Substitutions in a minibinder against a Romboutsia lituseburensis protein

The target is the carboxypeptidase regulatory-like domain-containing protein from Romboutsia lituseburensis.

Target sequence: MPEKTYILKGTIYDEKQELVSGAVVTVTEVDPLSKTTKFLGYTITDINGYYLIAIEAFEDKFYELGIFPPLNS

Starting binder sequence: MKKKQTVYVDLSIIEIDDDEEPKEIANITIEVSEENAGKIFKSKKGIYFLPYDDKDGIPRIVFSPGGKKPPEYLLN

Computed backbone of the complex, before any changes:
Amino acid sequence: MPEKTYILKGTIYDEKQELVSGAVVTVTEVDPLSKTTKFLGYTITDINGYYLIAIEAFEDKFYELGIFPPLNS
Amino acid sequence: MKKKQTVYVDLSIIEIDDDEEPKEIANITIEVSEENAGKIFKSKKGIYFLPYDDKDGIPRIVFSPGGKKPPEYLLN
Repeated sequence: MPEKTYILKGTIYDEKQELVSGAVVTVTEVDPLSKTTKFLGYTITDINGYYLIAIEAFEDKFYELGIFPPLNS
Repeated sequence: MKKKQTVYVDLSIIEIDDDEEPKEIANITIEVSEENAGKIFKSKKGIYFLPYDDKDGIPRIVFSPGGKKPPEYLLN
């Protein structure tokens, strides 16, 4: 079964164009036939708002990315 | 209750396959906001982005390495 490596990377910033540190990016694998899911991992934006996560992925599956900004209190 | 923040996410997806050079298959900026809730964005090569998940207020993006349309239960 052929799988490929995908690098998911970038930055997160707010409406003032300031970098957002501490945001969580999650990746979950979804098998559309069985409707089952598998958590693959997560990463957190660093002090520069940068994130990077590498996943092994299959062409017959789907991948959900969750974006969780830091909470303000 | 605290007001939900609007954030922008730069997302670059690099595909790495054996014996092939890495290639960028997506480079997009996604606005995570209530205005974009439930919108479907299709990038080049049939990649689907759902910048905001209205079920629980958690933004999500659906990525299909094979370029296939996600099943409706993923698109809400």

All structures and binding effects described here come from computation rather than measurement.

Given the substitution of aspartate 56 to asparagine, the first mutant is expected to equal the starting binder in binding the target. Neither side chain makes a lasting contact with the target from this binder loop, so removing the negative charge probably has little to act on. The starting binder remains the working design, against which each mutant is compared.

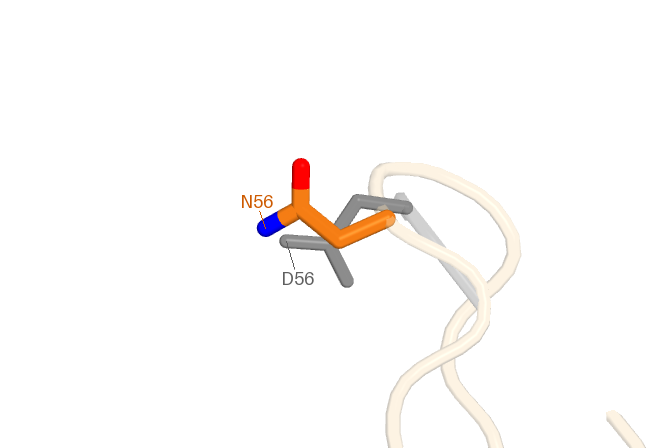
Aspartate 56 to asparagine, with the old side chain in gray and the new in orange; target residues, blue in the close-ups, are too distant to appear here. Dashes in these pictures mark polar contacts in a single prediction; the discussion ignores those that don't recur across predictions.

If valine 9 were changed to methionine, binding would probably be unaffected. In the binder's first strand, Val9 rests against target Ile12 and Tyr51. The longer methionine keeps Tyr51 but exchanges Ile12 for Ile67. One hydrophobic contact appears to compensate for another, and valine is kept.

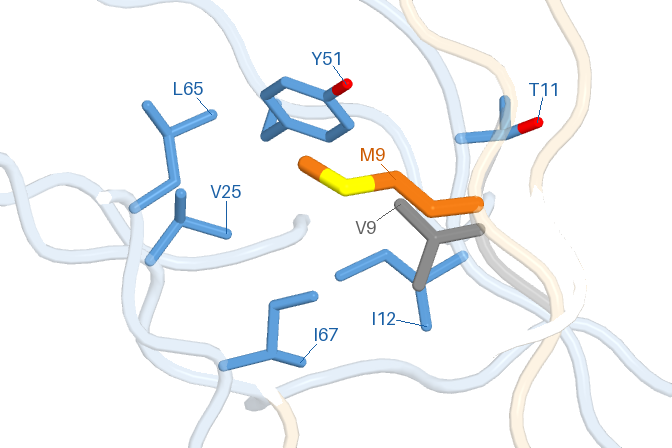
Valine 9 to methionine, with target Thr11, Ile12, Val25, Tyr51, Leu65 and Ile67.

Changing arginine 60 to leucine is predicted to leave the stability of the complex unchanged. Arg60, in the binder's fifth strand, forms a salt bridge with target Glu64, whereas leucine only grazes Glu64 and Leu65. The bridge thus seems dispensable, perhaps because pairing two charges barely repays the cost of drawing them out of water. The working design retains arginine.

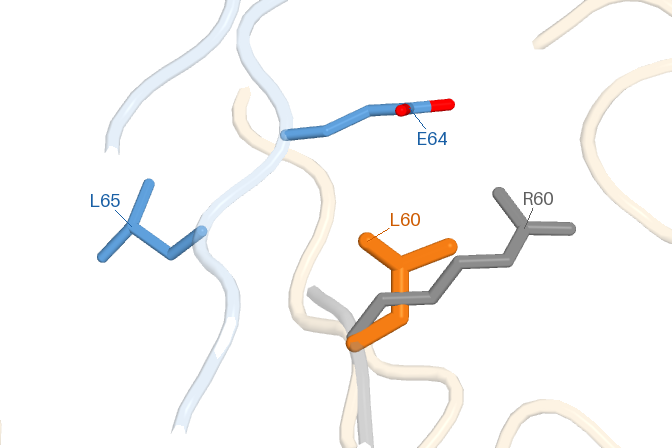
Arginine 60 to leucine, with target Glu64 and Leu65.

For aspartate 17 to proline, the prediction is enhanced binding. Asp17, in the loop after the binder's first strand, forms a salt bridge with target Lys4, while proline has no persistent partner. Elsewhere, binder Tyr52 gains a hydrogen bond to target Glu64, and binder Val62 meets the same residue. Against this, binder Glu15 approaches the like charge of target Glu59 and loses its hydrogen bond to target Tyr6, binder Phe63 leaves Tyr6, and binder Tyr8 leaves target Glu15.

These mixed changes do not clearly explain the gain. Proline restricts the backbone and may influence how the neighboring strand sits. The mutant becomes the working design.

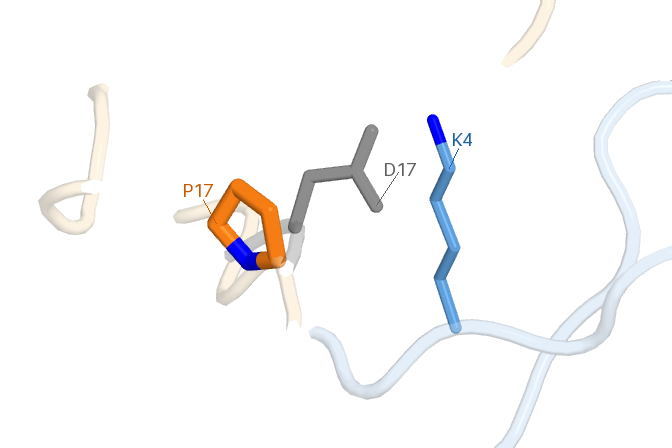
Aspartate 17 to proline, with target Lys4.

It would seem from the model that proline 65 to valine leaves affinity for the target higher. In the loop after the binder's fifth strand, Pro65 lies against target Tyr6 and Tyr63, whereas valine touches Tyr6 and Glu59. Binder Glu15 recovers its hydrogen bond to Tyr6, although binder Ser64 and Gly66 lose hydrogen bonds to the backbone of target Lys61 and Glu59, respectively.

Valine preserves a small hydrophobic side chain while releasing the constraint of the proline ring, which may let the loop settle more comfortably. Val65 joins Pro17 in the working design.

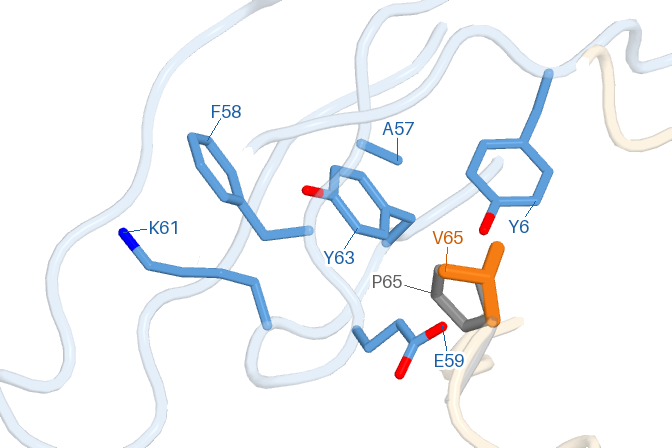
Proline 65 to valine, with target Tyr6, Ala57, Phe58, Glu59, Lys61 and Tyr63.

With proline 17 changed back to aspartate, the binder is expected to bind just as tightly. The salt bridge with target Lys4 returns, and binder Leu74 gains contact with target Phe62. The earlier advantage of proline is therefore not evident once Val65 is present, suggesting that the value of a substitution can depend on the rest of the sequence. Pro17 stays, since the reversion offers no predicted gain.

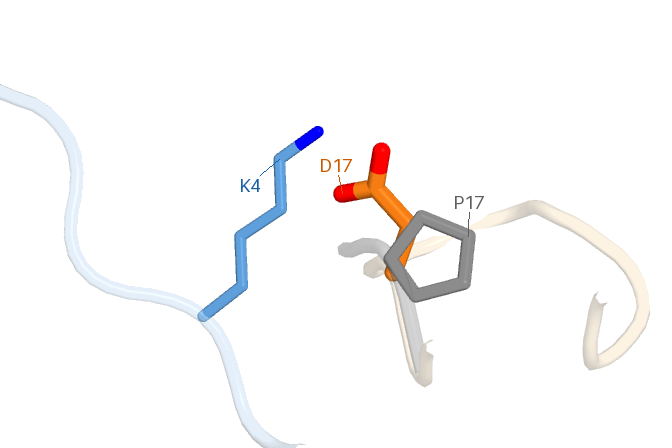
Proline 17 to aspartate, with target Lys4.

The mutant carrying leucine 74 to isoleucine should match the working design in binding the target. Leu74, near the binder's C terminus, has no consistent contact in the working design. Isoleucine reaches target Val30 and Phe62, but binder Tyr73 loses touch with target Pro32. The tail may simply be trading one resting place for another, and leucine is retained.

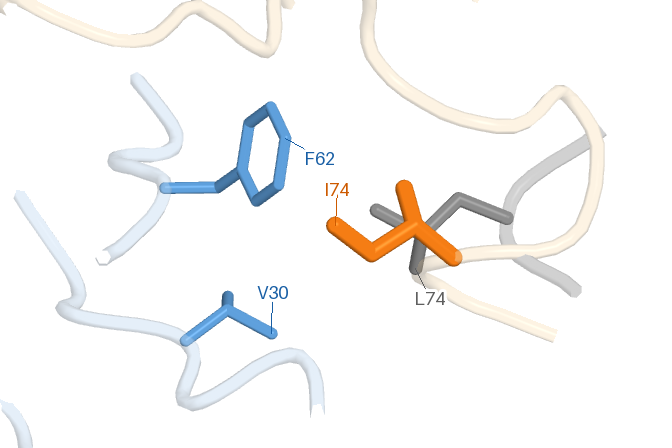
Leucine 74 to isoleucine, with target Val30 and Phe62.

Were proline 51 changed to alanine, binding would probably stay as it is. Neither residue engages the target from this position in the binder's fourth strand. Contacts do appear elsewhere, between binder Arg60 and target Gly66, binder Phe63 and target Leu65, and binder Val65 and target Ala57. They bring no predicted benefit, so additional contacts alone are weak evidence of improvement. Proline stays.

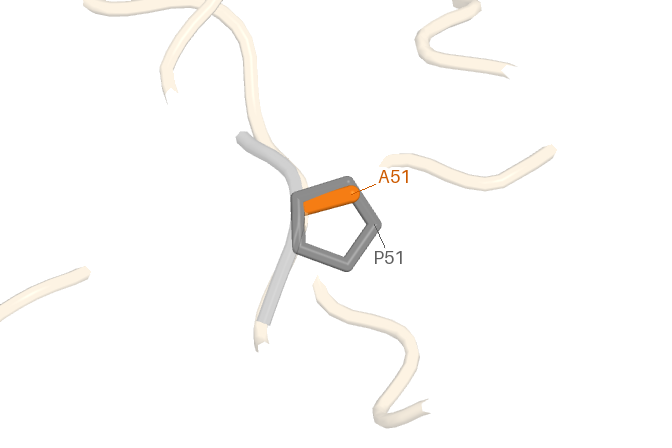
Proline 51 to alanine, with no target residue near enough to be drawn.

Substituting glycine 66 to valine leaves the modelled complex about as stable as before. In this binder loop, glycine only brushes target Glu59, and valine supplies a side chain that rests against it. However, binder Ser64 loses a hydrogen bond to the Glu59 backbone, and binder Val65 loses its contact with that residue. The gain and losses plausibly cancel, and glycine is kept.

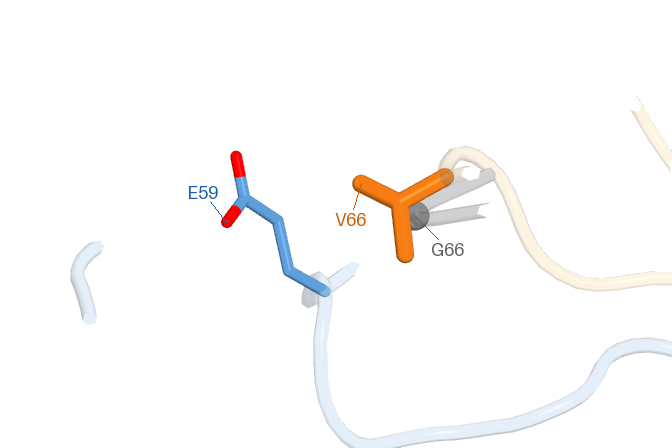
Glycine 66 to valine, with target Glu59.

Tyrosine 8 to valine is predicted to do little to binding. Tyr8, in the binder's first strand, makes a backbone hydrogen bond with target Tyr13 and lies against Tyr13 and Gln17. Valine preserves both interactions with Tyr13 but loses Gln17, while binder Leu11 loses target Leu65. Valine suits a beta strand, and the backbone pairing seems to matter more here than the aromatic ring. The working design keeps tyrosine.

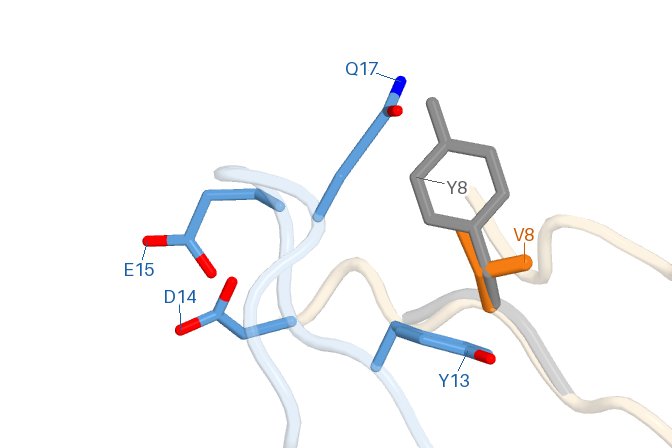
Tyrosine 8 to valine, with target Tyr13, Asp14, Glu15 and Gln17.

Isoleucine 25 to methionine would seem to leave predicted affinity where it was. From the binder's second strand, Ile25 leans against target Tyr6, which the more flexible methionine hardly reaches. This contact is probably a minor part of the packing around Tyr6. The substitution is not carried forward.

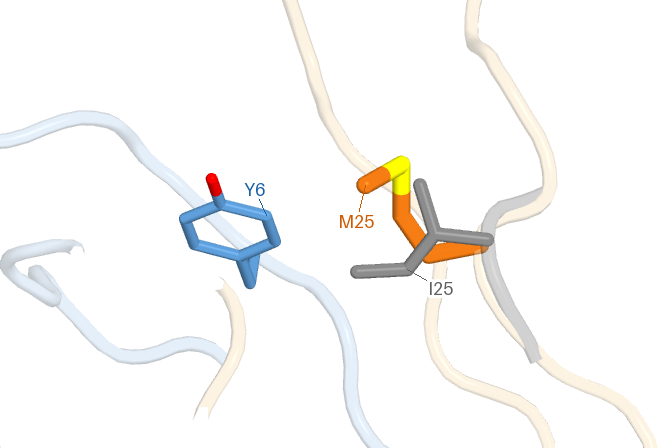
Isoleucine 25 to methionine, with target Tyr6.

With proline 70 changed to isoleucine, the binder is expected to hold the target about as tightly. Pro70, in the binder's C-terminal loop, skims target Phe62, and isoleucine makes fuller contact. A hydrophobic side chain suits that ring, but binder Val62, Ser64, Lys68 and Pro71 already touch it, perhaps leaving little to gain. Proline remains.

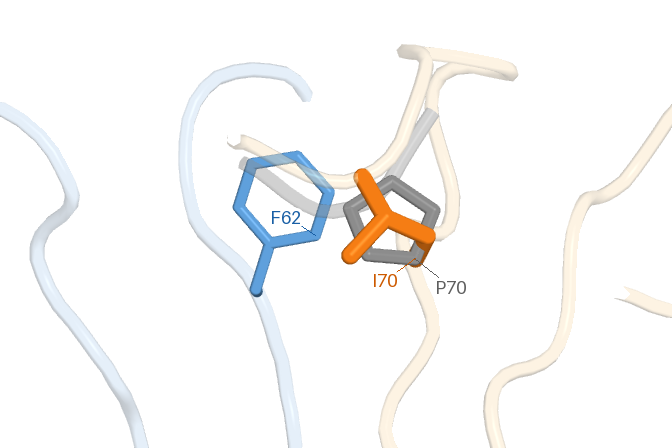
Proline 70 to isoleucine, with target Phe62.

Given arginine 60 to glutamate, the mutant is expected to fall short of the working design in binding the target. The salt bridge with target Glu64 gives way to neighboring negative charges. Binder Val62 also loses contact with Glu64, while binder Tyr8 gains target Asp14. Because neutral leucine is tolerated at position 60, though in the starting binder, repulsion is a likelier cause than the missing bridge alone. Arginine is retained.

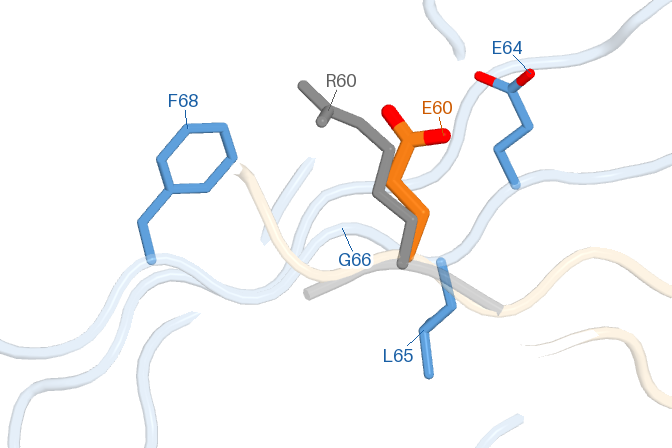
Arginine 60 to glutamate, with target Glu64, Leu65, Gly66 and Phe68.

If leucine 11 became isoleucine, binding would probably be little altered. Leu11, in the binder's first strand, nestles among target Leu8, Tyr51 and Leu65. Isoleucine, which branches closer to the backbone, keeps only Leu65. Meanwhile, binder Val9 moves from target Ile12 to Tyr51, binder Phe63 gains target Leu65, and binder Val65 gains target Ala57. Other residues appear to compensate for the altered shape, and leucine stays.

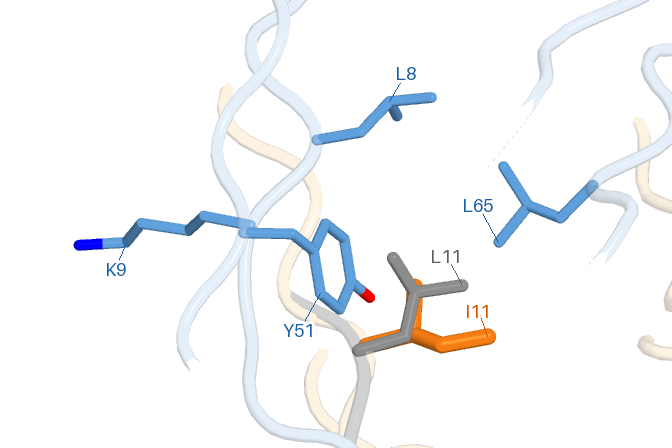
Leucine 11 to isoleucine, with target Leu8, Lys9, Tyr51 and Leu65.

Changing lysine 4 to alanine has no appreciable effect on the computed stability of the complex. This position in the binder's N-terminal loop forms no lasting contact with the target as either residue, so its positive charge seems to contribute little. The working design is unchanged.

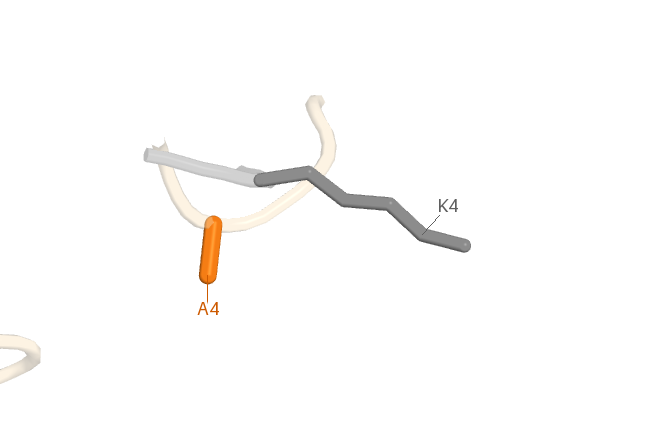
Lysine 4 to alanine, with no target residue near enough to be drawn.

The prediction for proline 70 to phenylalanine is that binding stays much the same. The new ring lies against target Phe62, which proline only skims. Aromatic rings often pair favorably, but the result echoes that of isoleucine and suggests that extra hydrophobic bulk at this loop position adds little. Proline is again kept.

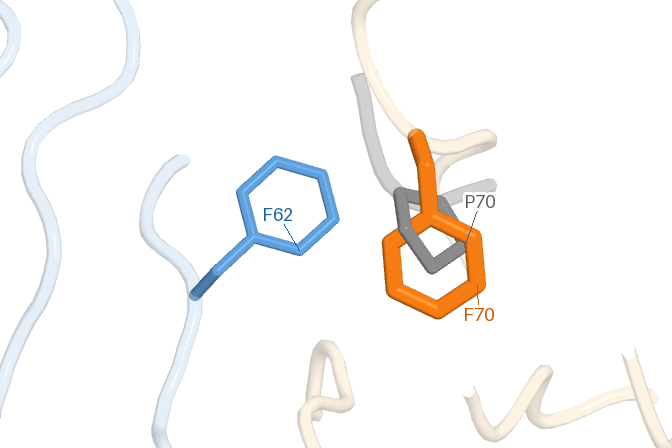
Proline 70 to phenylalanine, with target Phe62.

It would seem that isoleucine 16 to methionine leaves the modelled affinity at its previous level. Just beyond the binder's first strand, both residues form a backbone hydrogen bond with target Thr5 and lie against Thr5 and Ile7. The hydrogen bond needs no particular side chain, and either hydrophobic shape apparently serves for the packing. Isoleucine remains in the working design.

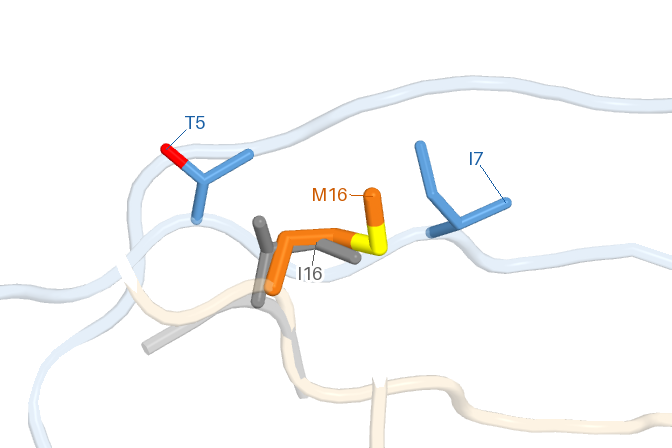
Isoleucine 16 to methionine, with target Thr5 and Ile7.

With isoleucine 13 changed to phenylalanine, the binder is expected to bind less tightly. Ile13, in the binder's first strand, fits against target Tyr6 and Leu8. Phenylalanine keeps only Leu8, and nearby binder Leu11 loses its hold on target Leu8, Tyr51 and Leu65. New contacts from binder Val9 to target Tyr51, binder Phe63 to target Leu65 and binder Val65 to target Ala57 do not make up the difference. The ring is probably too bulky for this space and disturbs the packing beside it. Isoleucine is kept.

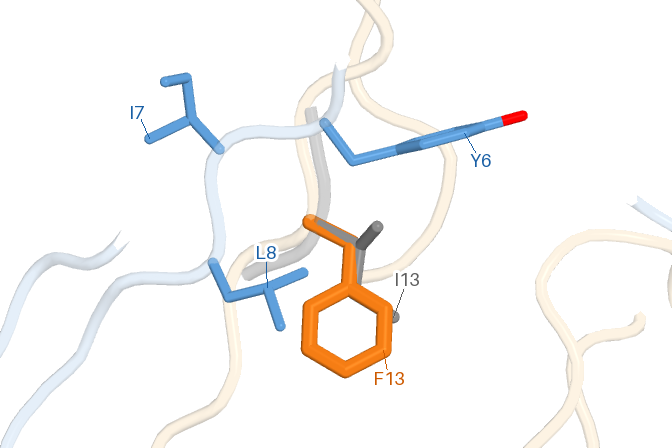
Isoleucine 13 to phenylalanine, with target Tyr6, Ile7 and Leu8.

The best design overall carries aspartate 17 to proline and proline 65 to valine. It is predicted to bind far better than the starting binder, and its interface is modelled with confidence.

Final binder sequence: MKKKQTVYVDLSIIEIPDDEEPKEIANITIEVSEENAGKIFKSKKGIYFLPYDDKDGIPRIVFSVGGKKPPEYLLN

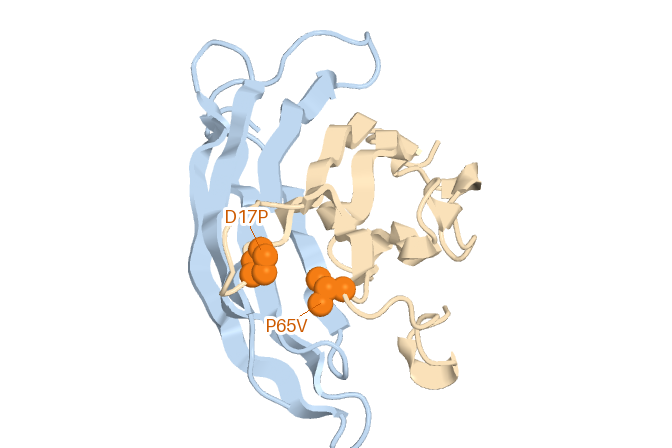
The final complex, with the target in pale blue, the binder in pale orange and the side chains that differ from the start as orange spheres.

The predictions favor a binder that pairs with the target's strands in two places. Binder residues 6, 8, 10, 12, 14 and 16 form backbone hydrogen bonds along the target from Glu15 back to Thr5, while binder residues 59, 61 and 63 pair with target Ile67, Leu65 and Tyr63. Hydrophobic side chains accompany this pairing: binder Val9, Leu11, Ile13 and Phe63 together cover target Tyr6, Leu8, Ile12, Tyr51, Tyr63, Leu65 and Ile67. Aliphatic residues suit positions 9, 11 and 16, with some freedom of shape, while position 13 favors isoleucine over a bulky aromatic ring.

At binder position 65, beside target Tyr6, the predictions prefer valine to proline, and once valine is there, position 17 accepts either proline or aspartate. Binder Glu15 offers a negative charge to target Lys4 and a hydrogen bond to Tyr6, although its importance is untested. Opposite target Glu64, binder position 60 can be positive or neutral, but a negative charge is best avoided. Adding hydrophobic contact with target Phe62, or altering binder positions 4, 51 and 56 away from the interface, brings no predicted gain in these mutants.